Client: The target is the bacterial thiamine biosynthesis protein ThiS: MKVNGQEETVFVGMVLLDFLKQAGYNPERIAVERNGSIVSKNDYDKTVLQQDDTLEIVQFVGGG

The starting minibinder is: SEIDELLEEIRELAREIYEAAAEGKLVMPDGYTEEELLEQAESLIRFAEERRGGSEEVRAEIERRLRFLRRLFRRAEELAEEARQ

Co-folded model of the target and the binder:
Amino acid sequence: MKVNGQEETVFVGMVLLDFLKQAGYNPERIAVERNGSIVSKNDYDKTVLQQDDTLEIVQFVGGG
Amino acid sequence: SEIDELLEEIRELAREIYEAAAEGKLVMPDGYTEEELLEQAESLIRFAEERRGGSEEVRAEIERRLRFLRRLFRRAEELAEEARQ
């Protein structure tokens, strides 16, 4: 799996929200695109990662 | 420079977003708000302006954020179009 162009290893069946927390991201301060598609913030706890996934994680904070 | 070119792209996108918002032509995907979209456009302008002449790593970060912002905006336009049909 690639995250922002870097290779990352993911457990089979790992959920996106768990990955974000383990990697040290704050889910409230970022946005995620998976395989070119925007992931709803409400789907982070339901999105099962695959070894061939590509994630783009960007800073995304409302209220500047 | 390359960041100056990105800044022009960001500013044009921000203008499009403001116009679409003012015309009521955006339906945000679940978990995102129109206010967040507008604020992210302004934040990205400020980030890029402060870092003119920055490294390739800075440019790549700006490009990543611009790509996401553009896709979020286009998705919001698509949802609004779908809602009218």

Consultant: All structures and outcomes here are computed predictions, with no lab measurement behind them.

Client: Is Gly31Lys in the binder tolerated without loss of affinity?

Consultant: No, affinity is predicted to fall, so the starting design remains our reference. Gly31 sits in a loop, grazing the target's Ser40, Lys41 and Asn42. The mutant has no reliable modelled pose, so any explanation is tentative, but a long positive side chain may fit poorly beside Lys41.

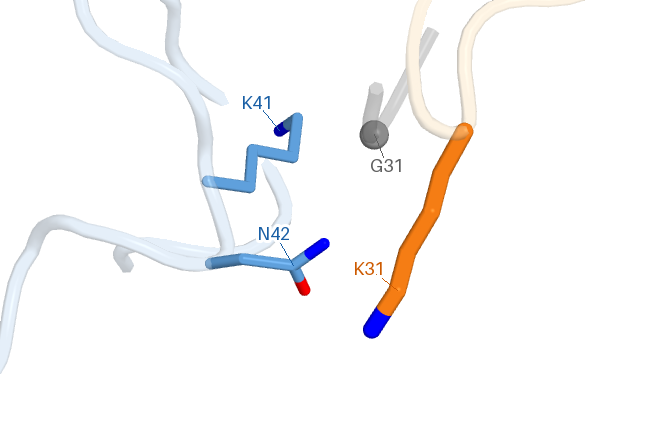
Gly31Lys near the target's Lys41 and Asn42, with the old side chain gray, the new one orange and target residues blue. Only one of the repeated predictions is pictured each time, with dashes for its possible hydrogen bonds; the text follows the consensus of the predictions, so the two can differ.

Client: Say we put Arg71Glu into the binder. Gain, loss, or no real change?

Consultant: No real change is predicted. Arg71, in helix 3, forms a salt bridge with the target's Glu33. Glutamate puts a like charge there instead and rests against the target's Ile38, suggesting the bridge is dispensable.

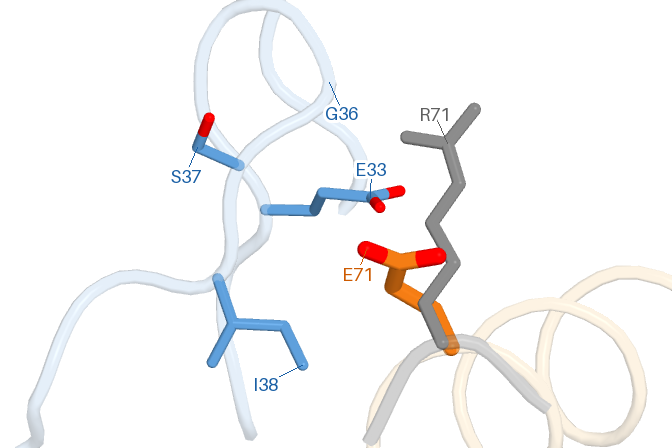
Arg71Glu with the target's Glu33 and Ile38.

Client: Is the Glu36Ser mutant affinity-enhancing, affinity-reducing, or neutral?

Consultant: Neutral, by prediction. In helix 2, serine gives up glutamate's salt bridge to the target's Lys41, but still touches Phe60 and adds Gly62. This charge pair also appears to matter little.

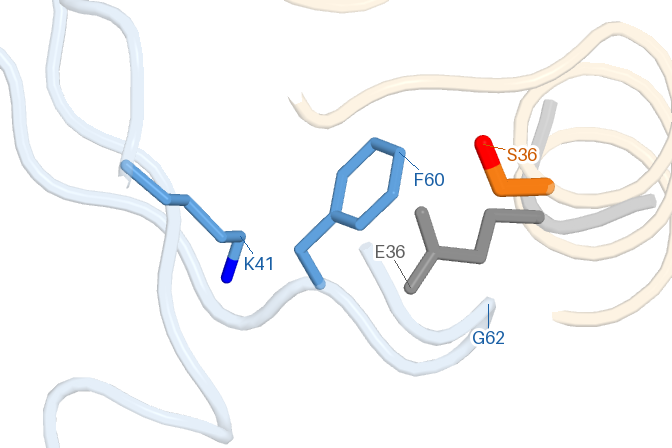
Glu36Ser with the target's Lys41, Phe60 and Gly62.

Client: Does Phe68Val leave binding increased, decreased, or unchanged?

Consultant: Predicted binding is greatly increased, and this mutant becomes the reference. Phe68, in helix 3, lies against the target's Ala31, Glu33, Ile38, Val58 and Phe60, while valine keeps only Val58. However, the binder's Tyr32 gains hydrogen bonds to the target's Tyr44 and Val32 backbone, and the binder's Asp30 shifts its backbone bond from Ser40 to Lys41. The bulky ring may have kept that loop from settling. The binder's Glu36 also loses its salt bridge, and Arg64 its contact with the target's Val58.

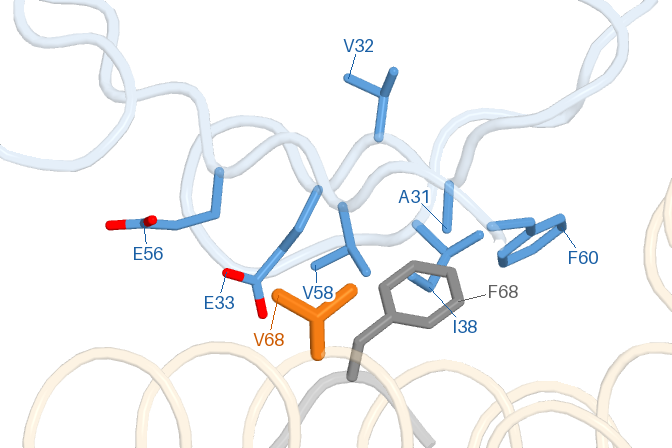
Phe68Val with the target's Ala31, Glu33, Ile38, Val58 and Phe60.

Client: Would Arg64Ile bind more weakly than the reference, or more strongly?

Consultant: More weakly, the prediction says. From helix 3, Arg64 forms a salt bridge with the target's Glu56 and hydrogen bonds with Asn4 and the Ile57 backbone. Isoleucine merely touches Asn4, and its hydrocarbon side chain cannot replace those polar links.

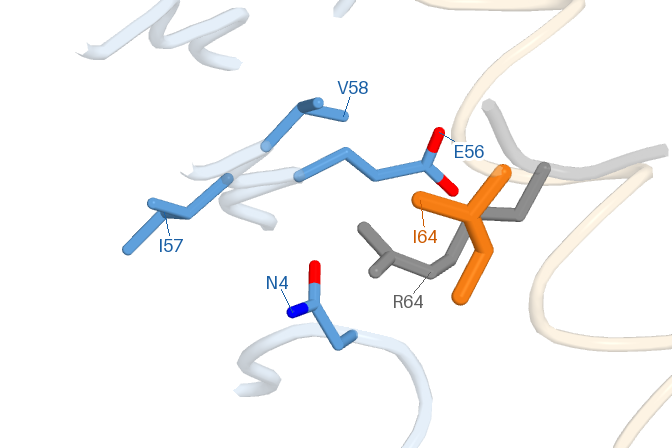
Arg64Ile with the target's Asn4, Glu56 and Ile57.

Client: Is Arg71His better, worse, or the same as the reference?

Consultant: About the same computationally. Histidine still lies against the target's Glu33 and Ile38, with a hydrogen bond to Glu33 replacing the salt bridge. Again, a positive charge seems optional here.

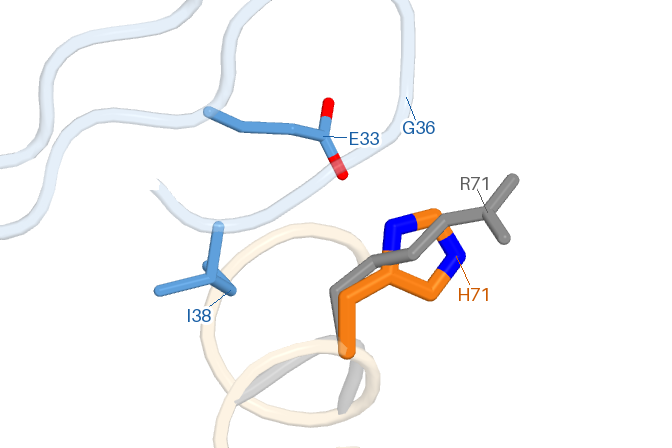
Arg71His with the target's Glu33 and Ile38.

Client: Is Glu36Arg tolerated without loss of affinity?

Consultant: No, predicted affinity drops sharply. Arginine keeps the contact with the target's Phe60 and reaches the Glu28 backbone, but the binder's Tyr32 loses its bond to the target's Val32. The larger side chain may disturb the neighboring loop.

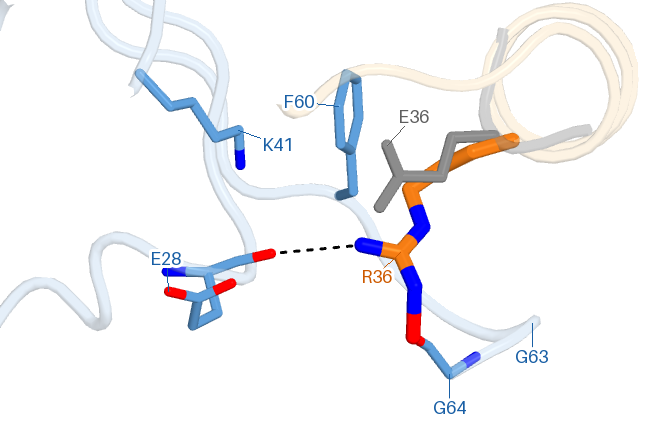
Arg36 from Glu36Arg with the target's Glu28, Lys41 and Phe60.

Client: Suppose we introduce Arg64Trp. Gain, loss, or no real change?

Consultant: A large predicted loss. Tryptophan rests on the target's Asn4, Ile57 and Val58, but arginine's hydrogen bonds and its salt bridge to Glu56 disappear. As with isoleucine, nonpolar contact seems a poor substitute.

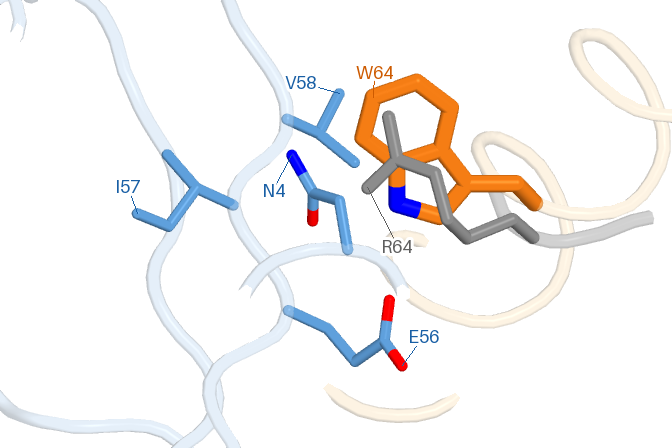
Arg64Trp with the target's Asn4, Glu56, Ile57 and Val58.

Client: Would you class Glu36His as affinity-enhancing, affinity-reducing, or neutral?

Consultant: Strongly affinity-reducing in the model. Both residues touch the target's Phe60, so the contacts don't explain it. Since serine was tolerated, albeit before Phe68Val, and arginine was not, bulk may be the problem.

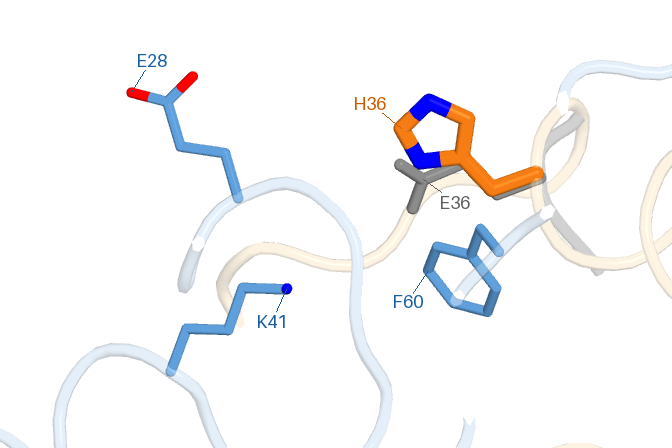
Glu36His with the target's Glu28, Lys41 and Phe60.

Client: With Arg65Leu, is binding increased, decreased, or unchanged?

Consultant: It is predicted to decrease greatly. Either residue meets the target's Val58 from helix 3, but the binder's Arg64 loses its salt bridge to Glu56, and Tyr32 its bond to the target's Val32. Leucine may shift how the binder sits, despite a new contact between its Ser43 and the target's Val61.

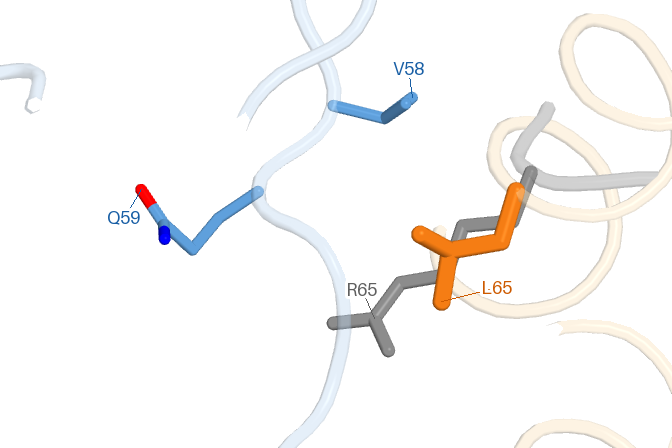
Arg65Leu with the target's Val58 and Gln59.

Client: Would Asp30Gln bind more weakly or more strongly?

Consultant: Probably neither, as the predictions are roughly equal. This loop residue keeps its backbone bond to the target's Lys41 and still hydrogen bonds to Asn42, now through that residue's backbone. Either polar side chain seems adequate.

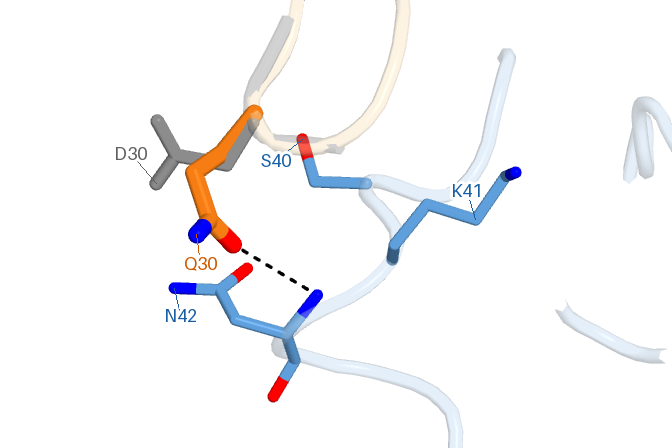
Asp30Gln with the target's Ser40, Lys41 and Asn42.

Client: Is Leu72Phe better, worse, or the same?

Consultant: Much worse, by prediction. Both residues touch the target's Ile38 from helix 3, but the binder's Asp30 and Gln40 lose hydrogen bonds to the target's Asn42 and Val61, and Arg71 leaves Ile38. The ring may push the partners out of alignment.

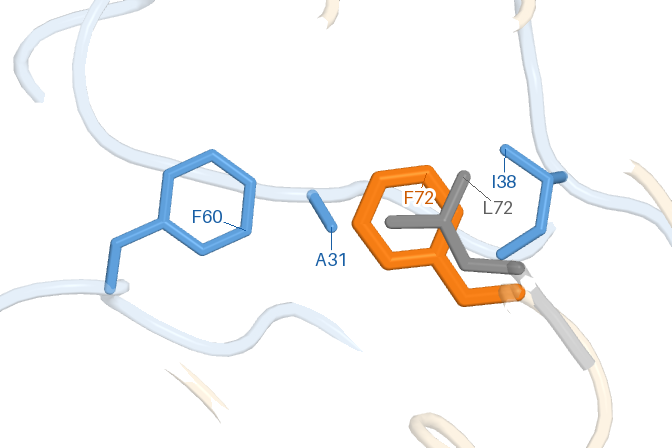
Leu72Phe with the target's Ala31, Ile38 and Phe60.

Client: Is Pro29Lys tolerated without loss of affinity?

Consultant: No, a large loss is expected. Pro29 only brushes the target's Ile38 and Ser40, and lysine makes no lasting contact. The binder's Asp30 lets go of the target's Asn42, and Tyr32 of Val32, suggesting that proline's rigidity holds this loop in shape.

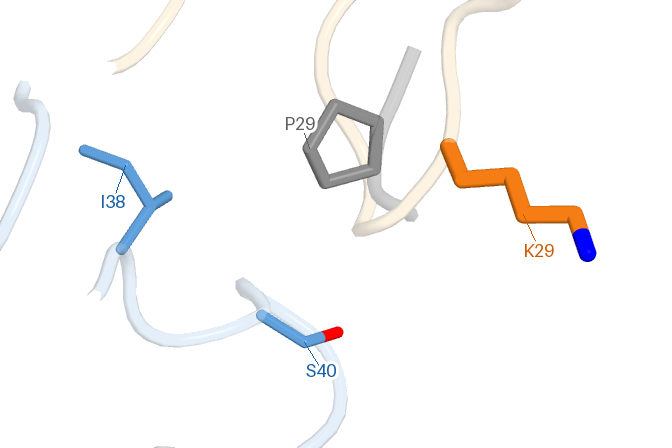
Pro29Lys with the target's Ile38 and Ser40.

Client: Say we make Arg67His. Gain, loss, or no real change?

Consultant: No real change in predicted binding. This helix 3 residue trades a salt bridge with the target's Glu56 for a hydrogen bond and contact with Glu33, which may compensate.

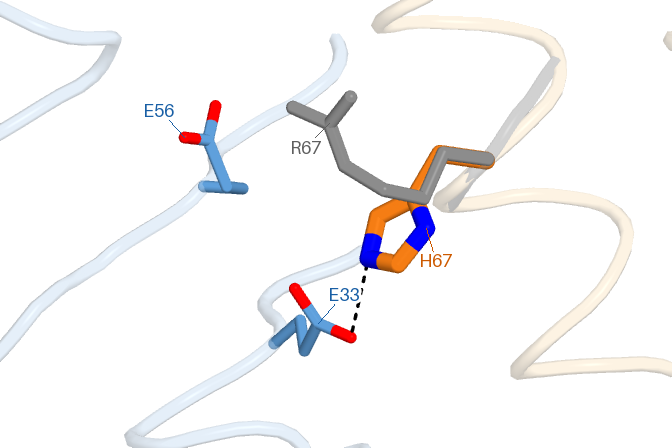
Arg67His with the target's Glu33 and Glu56.

Client: Is Leu72Ile affinity-enhancing, affinity-reducing, or neutral?

Consultant: Affinity-reducing in the prediction. Isoleucine still touches the target's Ile38, but the binder's Tyr32 loses its bond to Val32. With phenylalanine also disfavored, leucine's particular shape seems to matter beyond its hydrophobicity.

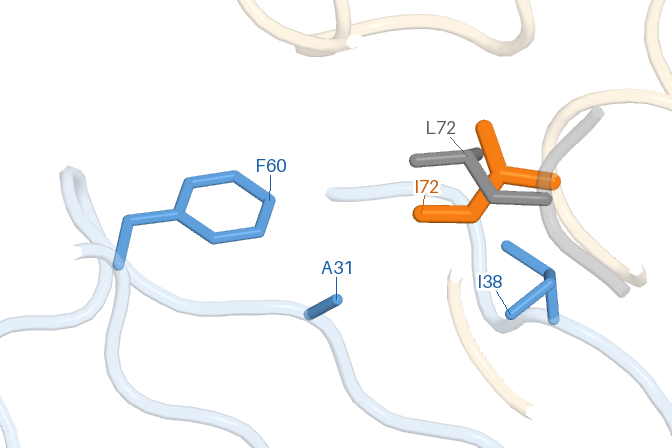
Leu72Ile with the target's Ala31, Ile38 and Phe60.

Client: Does Arg75Glu leave binding increased, decreased, or unchanged?

Consultant: Increased, as modelled, so this mutant becomes the reference. Arg75, in helix 3, has no persistent target contact, whereas glutamate lies against the target's Ile38 and hydrogen bonds to its backbone. A carboxylate suits an exposed backbone amide, which may outweigh losing the salt bridge between the binder's Arg71 and the target's Glu33.

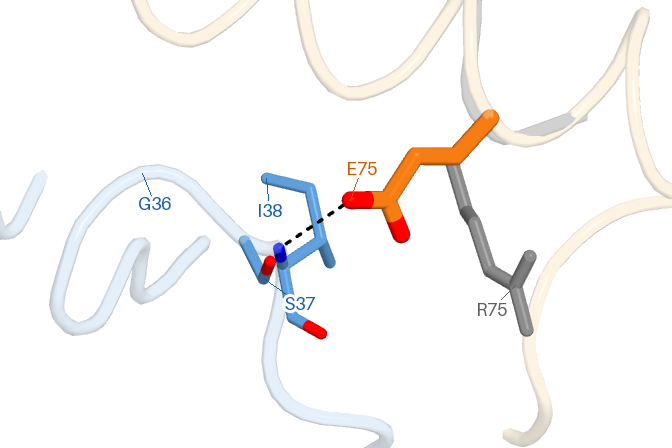
Arg75Glu with the target's Gly36, Ser37 and Ile38.

Client: Would Gln40Glu bind more weakly than that reference, or more strongly?

Consultant: More weakly, according to the prediction. In helix 2, glutamate still touches the target's Phe60 but loses glutamine's hydrogen bond to the Val61 backbone, plausibly because it cannot donate one. The binder's Arg64 also loses its salt bridge to Glu56, and new links from Gly31 and Glu36 to the target's Lys41 apparently don't compensate.

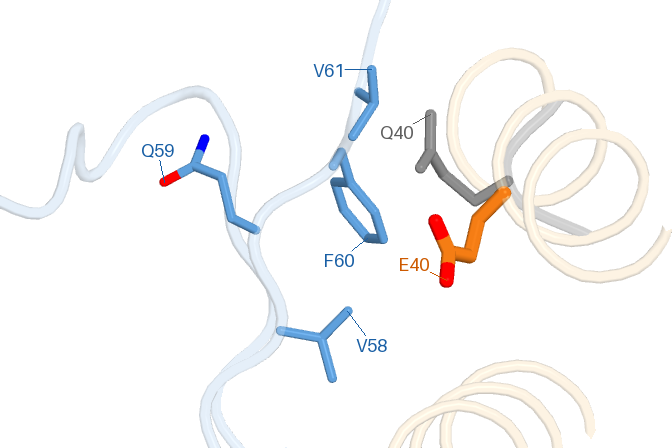
Gln40Glu with the target's Phe60 and Val61.

Client: Is Arg51Asn better, worse, or the same?

Consultant: The same, as far as the predictions go. Neither side chain at this helix 2 position makes a steady target contact, which probably explains it.

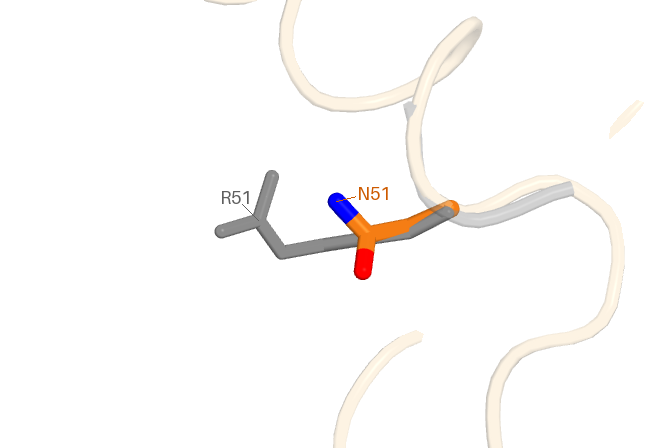
Arg51Asn, with no target residue close enough to draw.

Client: Which design comes out best overall?

Consultant: Phe68Val/Arg75Glu, with a confidently modelled interface and far better predicted binding than the start: SEIDELLEEIRELAREIYEAAAEGKLVMPDGYTEEELLEQAESLIRFAEERRGGSEEVRAEIERRLRVLRRLFREAEELAEEARQ

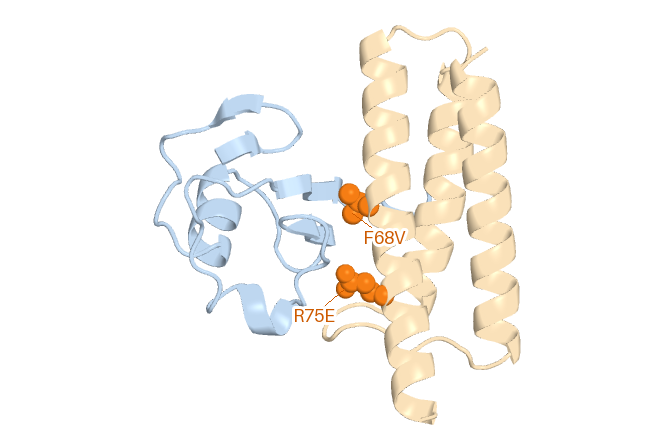
The final complex, with the target pale blue, the binder pale orange and the changed side chains as orange spheres.

Client: What does this target want from a binder?

Consultant: The predictions favor carefully sized hydrophobic residues surrounded by hydrogen bonds. On the binder, that means a small Val68 against the target's Val58, and Leu72 against Ile38. Tyr32, though never varied, appears central, lying among the target's Ala31, Ile38, Lys41 and Phe60 while bonding to Val32, Val39 and Tyr44. Its loop does best with Pro29 and Gly31 kept and a polar residue at 30.

Around these, the predictions favor Arg64 for the target's Asn4, Glu56 and Ile57, Arg65 beside Val58, Gln40 for the Val61 backbone, and Glu75 for the Ile38 backbone. Binder positions 51, 67 and 71 tolerate the changes tried. The things to avoid are phenylalanine at 68 or 72, isoleucine at 72, hydrophobic replacements at 64 or 65, arginine or histidine at 36, glutamate at 40, and lysine at 29 or 31.